# Editing a minibinder against a DUF7344 protein

The target is the DUF7344 domain-containing protein from Haladaptatus pallidirubidus.

Target sequence (possibly a single domain): MFDVLSSDYRRRILFELKAERLRVSEASHRWEAEYGDDRDRIELLLCTIHLSKLADFEFVEWHRESDEIRQESRFEEVRPVLDGLY

Starting binder: SKEEKKIEKAKKKLLAYIAKATKNESEYHAEKGSKDDKESQKYLRNFAKNAKTAKQLKIVKLVADIIKEEYGL

Folding the sequences together gives this model.
């Protein structure tokens, strides 16, 4: 459980989902430019580690057919933590 | 072609490596009852199968190493 918030990418996903839905392809493209990391590497890490961990805690749901990441039933449990990460 | 055969050999070795590298992740998700762990590993395997360049194969290997470390020990 504490492990789920230990990654900058996982926190970034949760933070952006506060405002709206995400798409993996759009996020990986934006974050390639922002972080200077390889888009394929970002996408693979998101799809194989980060989204799986977030989904296990029911914080997010990844709809693979539409490539959308959405809030899931327990997302409201992390919202106060995200607000306190200043 | 000779280059295609070299790439296919590298893919086969990488797929076997992925299975070993993700073993602890699979056990973690099985204990949680998550069905998404199979989809995430399938995604990595499909990316490896569809890779066309040495760069893409290198990225797959690096990601598999990260998974191994993340769930290892």

Every structure and binding outcome here is predicted, not measured.

## 1. D37T and I59A

Binder Asp37, in helix 2, grazes target Ser52, while binder Ile59, in helix 3, rests against target Asp40 and Arg41. Introduce D37T and I59A and you get a predicted improvement in binding, so both carry forward.

Thr37 has no lasting contact, Ala59 keeps target Arg41, and binder Asp36 gains a hydrogen bond to target Ser52. The binder may settle in better, but neither edit can be credited alone.

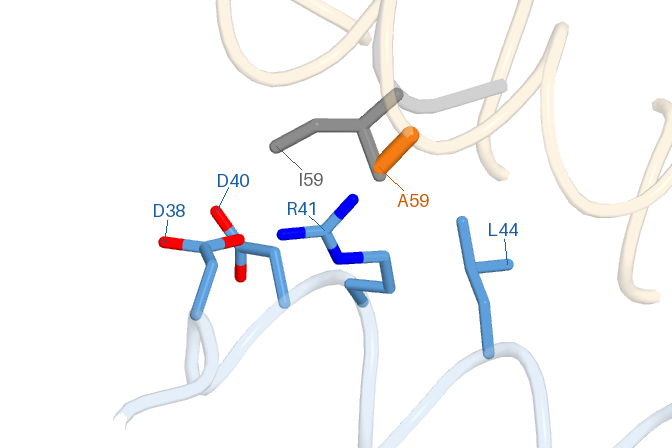
I59A, with the old side chain in gray, the new one in orange, and target Asp38, Asp40, Arg41 and Leu44 in blue. These views use one predicted model apiece and draw its polar contacts as dashes; the text goes by what most predictions agree on, which may be fewer bonds.

## 2. D36L and F47R

Asp36, in the binder's loop, hydrogen-bonds to target Ser52 and forms a salt bridge with Arg64. Binder Phe47, in helix 2, lies against target Asp40 and Leu44. With D36L and F47R included, the binder is expected to fall far below the best design so far.

No reliable pose emerges. Losing polar links and aromatic packing together could explain that.

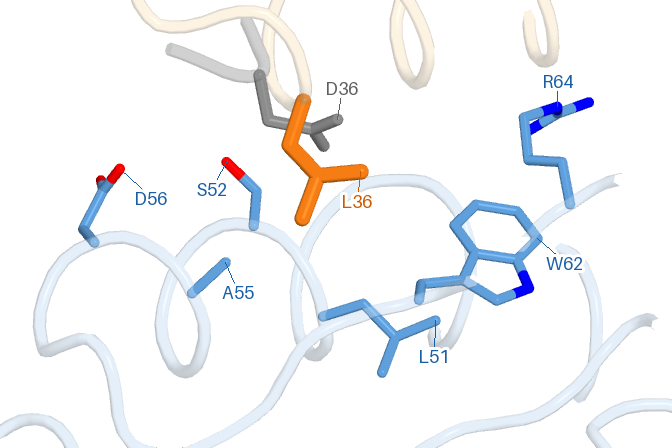
D36L beside target Ser52, Ala55, Asp56 and Arg64.

## 3. D36Y and T37N

This variant replaces binder Asp36, the partner of target Ser52 and Arg64, and binder Thr37, which has no regular partner. For this binder, the pair is predicted to be roughly binding-neutral, and it is not kept.

Tyr36 leans on target Ala55, Asn37 brushes target Ser52, and binder Tyr43 gains packing against target Glu43 and Trp62. The added packing may offset the lost polar links.

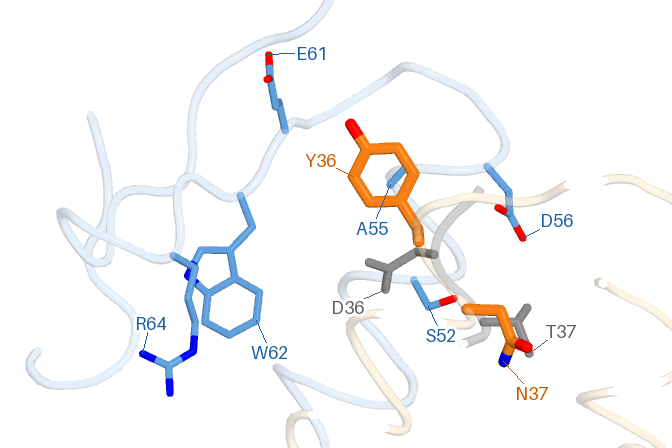
D36Y and T37N near target Ser52, Ala55, Asp56 and Arg64.

## 4. L44E

The binder's Leu44, in helix 2, sits against target Thr48. Introduce L44E and predicted binding declines steeply.

The complex cannot be modelled with confidence. Glutamate probably pays heavily for shedding water where leucine supplied nonpolar packing.

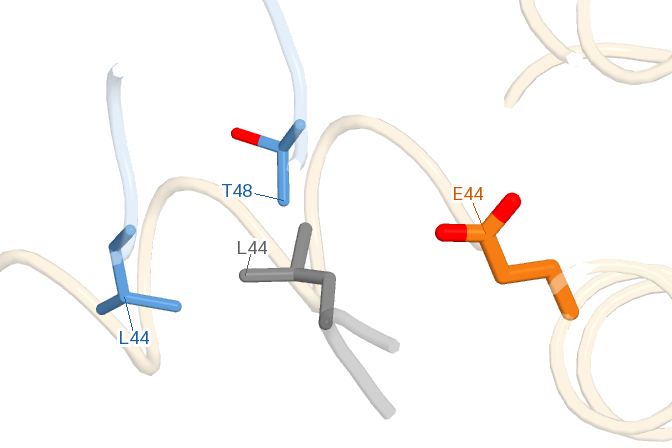
L44E laid onto the earlier design's pose, with target Leu44 and Thr48.

## 5. F47V and I67F

Binder Phe47 covers target Asp40 and Leu44, and binder Ile67, in helix 3, meets target Ile49. As long as F47V and I67F are included, the binder is predicted to badly underperform the best design so far.

There is no dependable pose to inspect. Both positions stay hydrophobic, which suggests that shape matters: valine may leave a gap, or phenylalanine may crowd its neighbors.

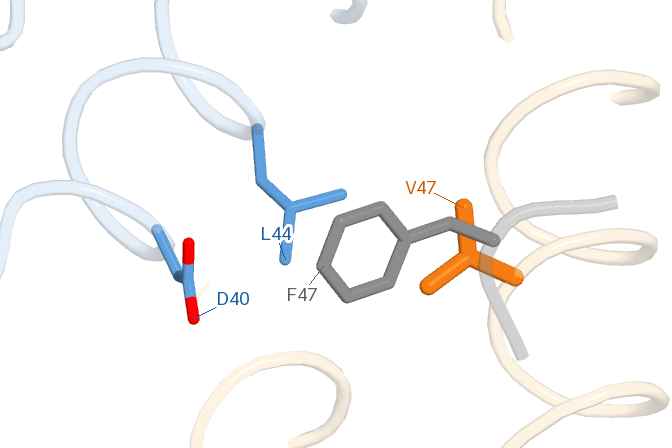
F47V opposite target Asp40 and Leu44.

## 6. K2L, A16K, T22S and A59I

Binder Lys2, Ala16 and Thr22 lie in helix 1 without sustained target contact, and binder Ala59 touches target Arg41. For this binder, the four edits greatly hinder predicted binding.

The placement on the target becomes uncertain. The starting design formed a modelled interface with Ile59, so the helix 1 edits may contribute, perhaps by disturbing the fold.

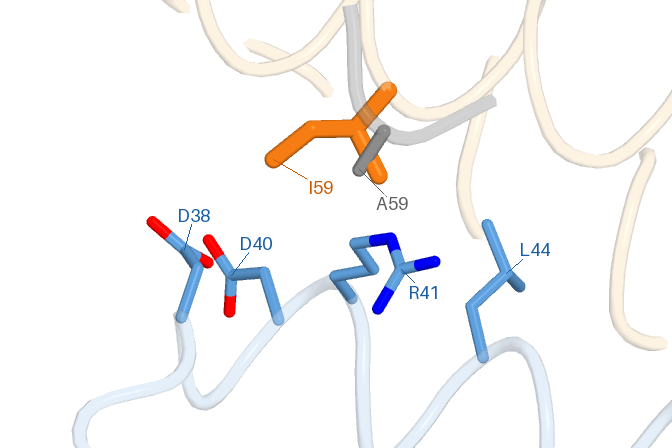
A59I among target Asp38, Asp40, Arg41 and Leu44.

## 7. L44G

This edit removes the side chain that binder Leu44 sets against target Thr48. Introduce it and you get a large decline in computed binding.

No convincing pose is found. Glycine offers almost no packing surface and tends to destabilize helices, and either could matter here.

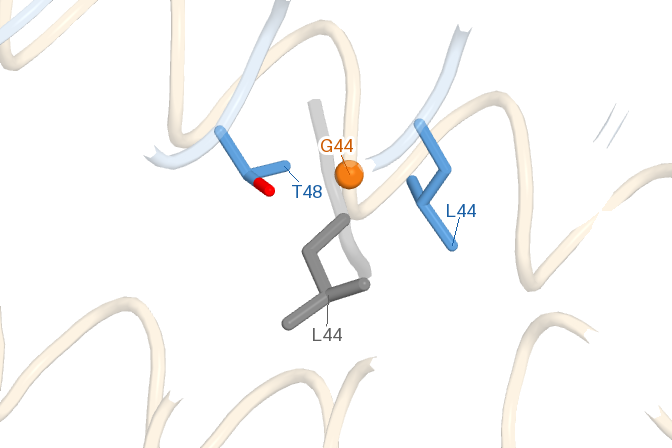
L44G facing target Leu44 and Thr48.

## 8. S34P and L44M

Ser34, in the binder's loop, hydrogen-bonds to target Asp56, and binder Leu44 contacts target Thr48. With S34P and L44M in place, the binder is expected to trail the best design so far by a wide margin.

The pose is too uncertain to read. Proline removes a hydrogen-bond donor and constrains the loop, while methionine is more flexible than leucine. Either might be responsible.

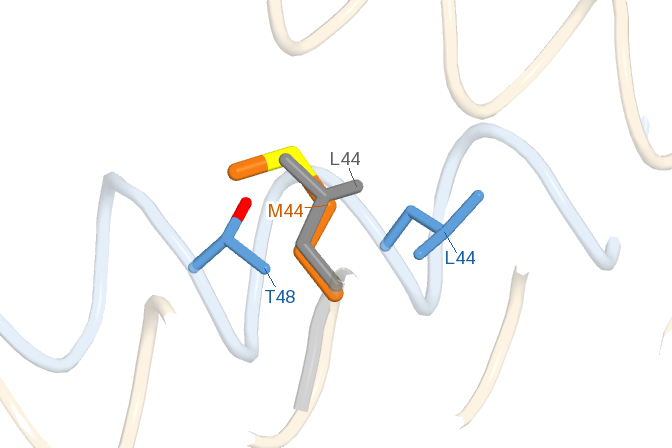
L44M next to target Leu44 and Thr48.

## 9. V63A

Binder Val63, in helix 3, nestles against target Leu44 and Leu45. For this binder, V63A is about neutral for predicted binding, and valine stays.

Ala63 reaches only target Leu44, while binder Tyr43 picks up target Thr48. A small adjustment elsewhere may compensate for the shorter side chain.

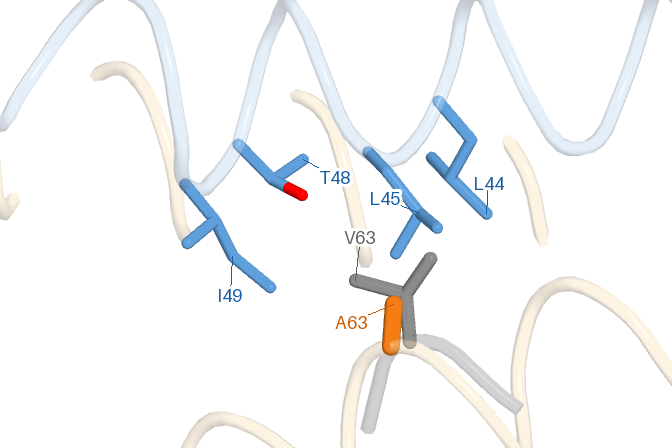
V63A with target Leu44, Leu45, Thr48 and Ile49.

## 10. D36N

Binder Asp36, hydrogen-bonded to target Ser52 and paired with Arg64, now changes alone. Introduce D36N and predicted binding improves, making this the best design so far.

Asn36 stays against target Ser52 and hydrogen-bonds to Asp56. Binder Ser40 gains a hydrogen bond to the backbone of target Cys47, and binder Tyr43 adds packing against target Thr48 and Trp62. An amide that can donate to Asp56, where a carboxylate would repel it, seems worth more than the lost salt bridge.

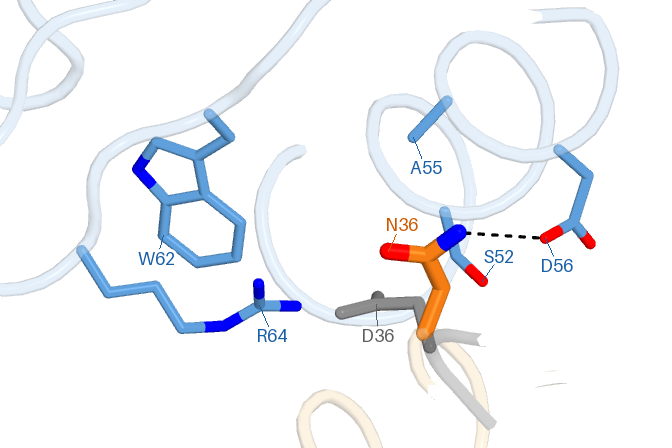
D36N near target Ser52, Asp56 and Arg64.

## 11. K55R and I67G

In helix 3, binder Lys55 forms a salt bridge with target Asp38, and binder Ile67 presses on target Ile49. As long as K55R and I67G are included, the binder is predicted to do far worse than the best design so far.

Arg55 preserves the salt bridge, but Gly67 hardly reaches target Ile49. Despite some new contacts elsewhere, lost packing or helix stability at position 67 is the likelier cause, though the edits are not separated.

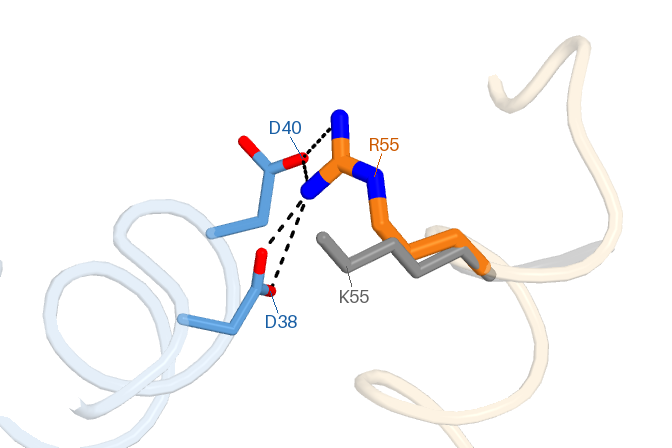
K55R beside target Asp38 and Asp40.

## 12. L14V, S40G, K49L and I66N

Binder Ser40, in helix 2, hydrogen-bonds to the backbone of target Cys47 and touches Thr48. Binder Ile66, in helix 3, meets target Ile49, while binder Leu14 and Lys49 have no consistent target contact. For this binder, the set helps predicted binding, and all four edits carry forward.

Gly40 only skims the target, and Asn66 lies against target Leu45. Binder Leu44 and Glu70 gain packing with target Leu44 and Lys53 respectively, while binder Tyr43 and Lys55 lose some. Glycine may let helix 2 sit closer, but the credit belongs to the group.

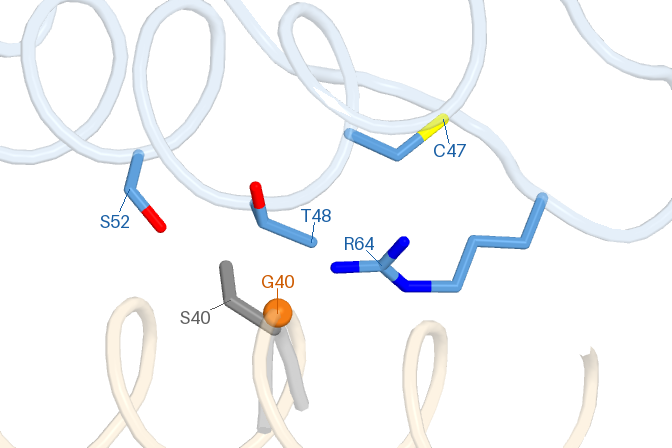
S40G opposite target Cys47, Thr48, Ser52 and Arg64.

## 13. V63L

Binder Val63 now sits among target Arg41, Leu44, Leu45 and Thr48. Introduce V63L and what you get is a sharp drop in modelled binding.

Leu63 reaches target Ile49 and leaves Arg41, and binder Leu44 loses its hold on target Leu44 and Thr48. Since alanine was tolerated earlier, the extra bulk probably props the helices apart.

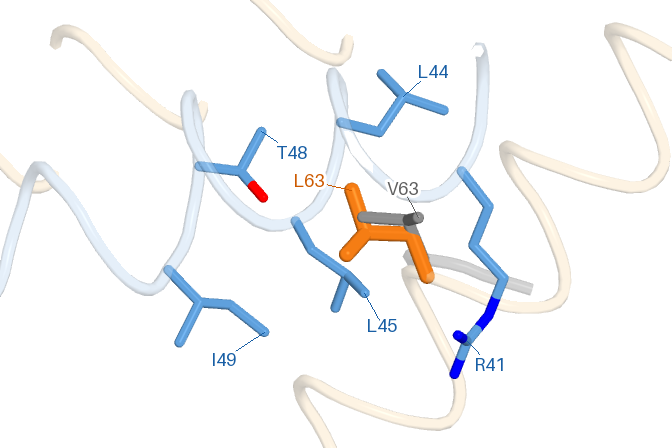
V63L among target Arg41, Leu44, Leu45, Thr48 and Ile49.

## 14. S26L and I67V

Binder Ser26, in helix 1, has no stable target contact, and binder Ile67 touches target Ile49. With S26L and I67V included, the binder is expected to track the best design so far closely. Neither is kept.

Val67 still meets target Ile49, and binder Val60 gains contact with target Leu44. Valine apparently preserves enough packing in this background.

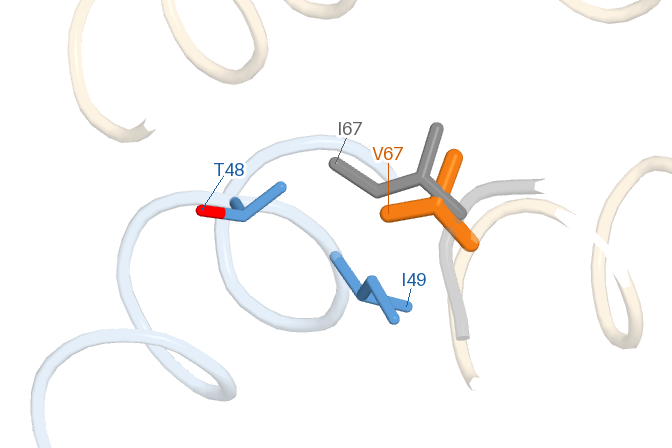
I67V beside target Thr48 and Ile49.

## 15. A21V

Binder Ala21 sits in helix 1, with no persistent target contact. For this binder, A21V helps predicted binding and is carried forward.

Val21 also stays off the target. However, binder Lys35 gains a backbone hydrogen bond to target Asp56, binder Asn36 settles against that same residue, and binder Glu39 meets target Trp62. The effect looks indirect, perhaps through internal packing that repositions the loop.

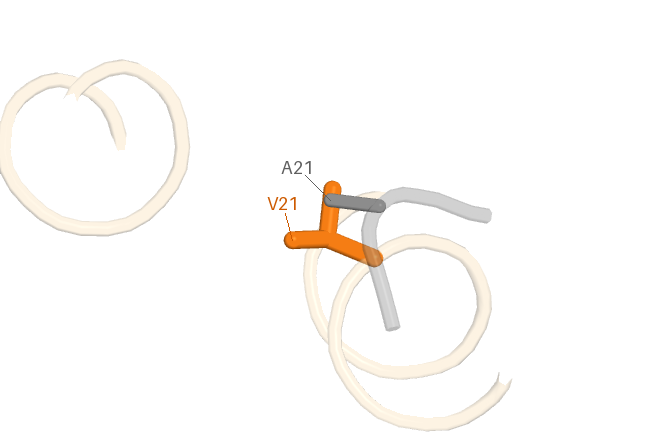
A21V, with no target residue close enough to be drawn.

## 16. F47M

The ring of binder Phe47 spans target Asp40 and Leu44. Introduce F47M and you get a large loss of predicted binding.

Met47 retains only target Leu44. Binder Ser34 loses target Asp56 and binder Glu39 loses target Trp62, although binder Asn36 gains a backbone hydrogen bond to target Ser52. A flexible chain probably cannot brace the interface as the flat ring does.

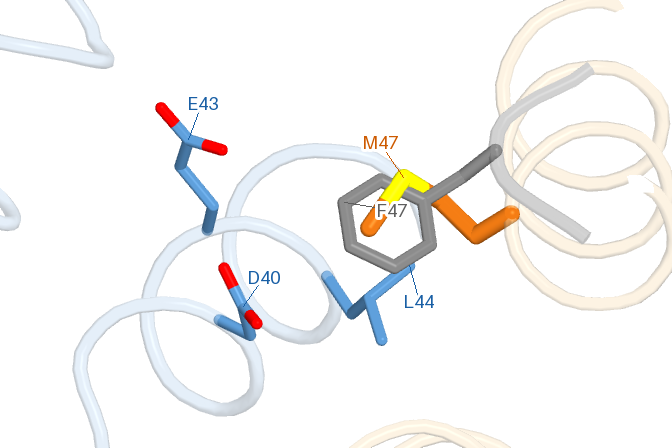
F47M with target Asp40, Glu43 and Leu44.

## 17. S26L and I67V with Val21 present

Binder Ser26 still lacks a target partner, but binder Ile67 now touches both target Thr48 and Ile49. With this pair included, the binder is predicted to underperform the best design so far.

Val67 holds only target Ile49. Binder Val63 picks up target Thr48, but binder Glu39 and Lys42 lose packing with target Trp62 and Arg64 respectively. The same edits were neutral before A21V, so the newer fit may depend more on isoleucine's reach.

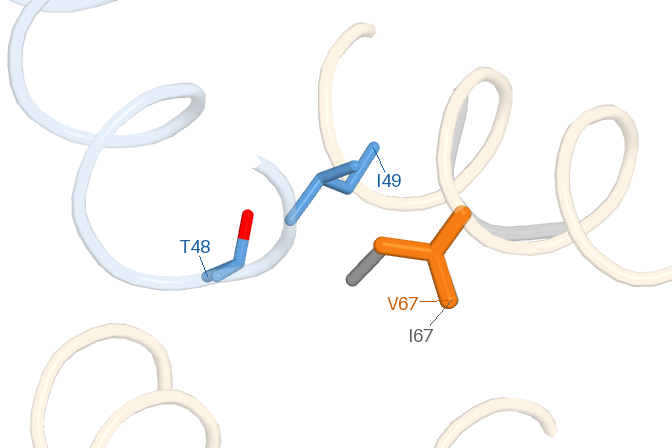
I67V facing target Thr48 and Ile49.

## 18. N36Y, K42Q, F47K and I67M

Binder Asn36 contacts target Ser52, Ala55 and Asp56, and binder Lys42, in helix 2, lies against the similarly charged target Arg64. Binder Phe47 covers target Asp40 and Leu44, and binder Ile67 covers target Thr48 and Ile49. For this binder, the combination hinders predicted binding.

The pose moves. Tyr36 makes backbone hydrogen bonds to target Ser52 and Asp56, Gln42 disengages, Lys47 touches only target Leu44, and Met67 keeps isoleucine's partners. The new bonds may not repay the loss of the Phe47 ring and of binder Glu39's salt bridge to target Arg64.

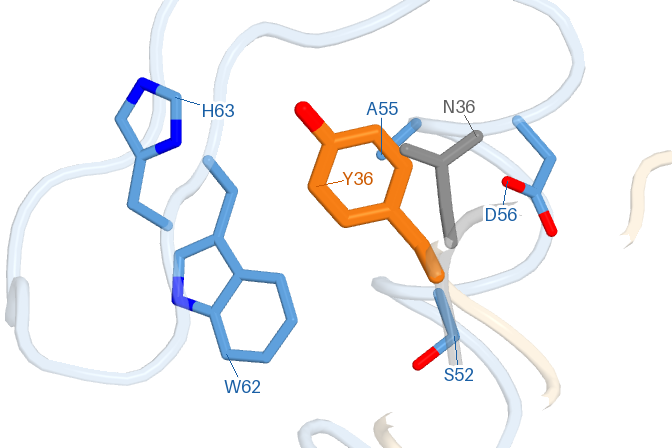
N36Y near target Ser52, Ala55, Asp56 and Trp62.

## 19. F47W

This edit enlarges the ring that binder Phe47 holds against target Asp40 and Leu44. Introduce it and computed binding falls steeply.

Trp47 keeps both partners and adds target Glu43, but binder Ala59 loses target Asp40 and binder Lys42 leaves target Arg64. The contacts do not fully explain so large a drop, though the indole may be too bulky.

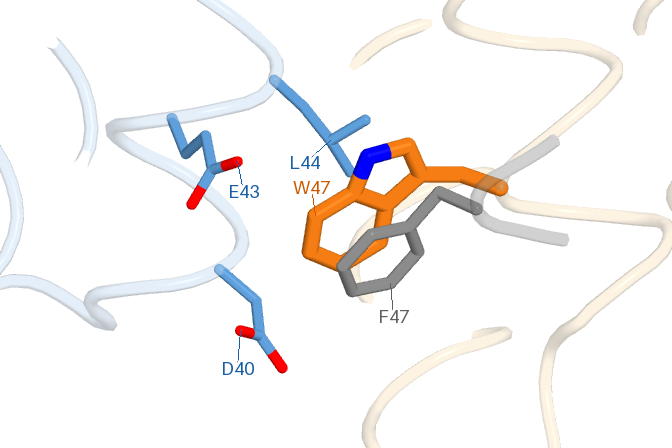
F47W opposite target Asp40, Glu43 and Leu44.

## What the predictions favor

The best design overall is variant 15, carrying L14V, A21V, D36N, D37T, S40G, K49L, I59A and I66N. It is predicted to bind far better than the start, with a confidently modelled interface.

Final binder: SKEEKKIEKAKKKVLAYIAKVTKNESEYHAEKGSKNTKEGQKYLRNFALNAKTAKQLKAVKLVADNIKEEYGL

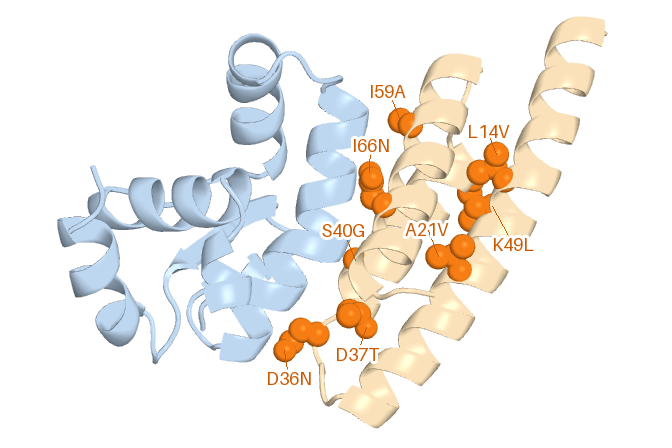
The final complex, with the target in pale blue, the binder in pale orange and side chains that differ from the start as orange spheres.

The predictions favor closely fitted hydrophobic side chains over target Leu44, Leu45, Thr48 and Ile49. On the binder, that means leucine at 44, phenylalanine at 47, nothing larger than valine at 63 and isoleucine at 67. Binder Tyr43, never edited, adds packing and a hydrogen bond to target Glu43.

Around that patch, they favor hydrogen-bond donors facing target Asp56: binder Ser34, the Lys35 backbone and especially Asn36. Binder Glu39, Lys55 and Glu70 form modelled salt bridges with target Arg64, Asp38 and Lys53 respectively. Binder Val21 helps from outside the interface, while the small Gly40 and Ala59 are supported only as parts of combined edits.

The predictions argue against charge or glycine at binder position 44, a flexible chain or larger ring at 47, and added bulk at 63. Glycine or phenylalanine at 67 also looks risky, although neither was tried alone.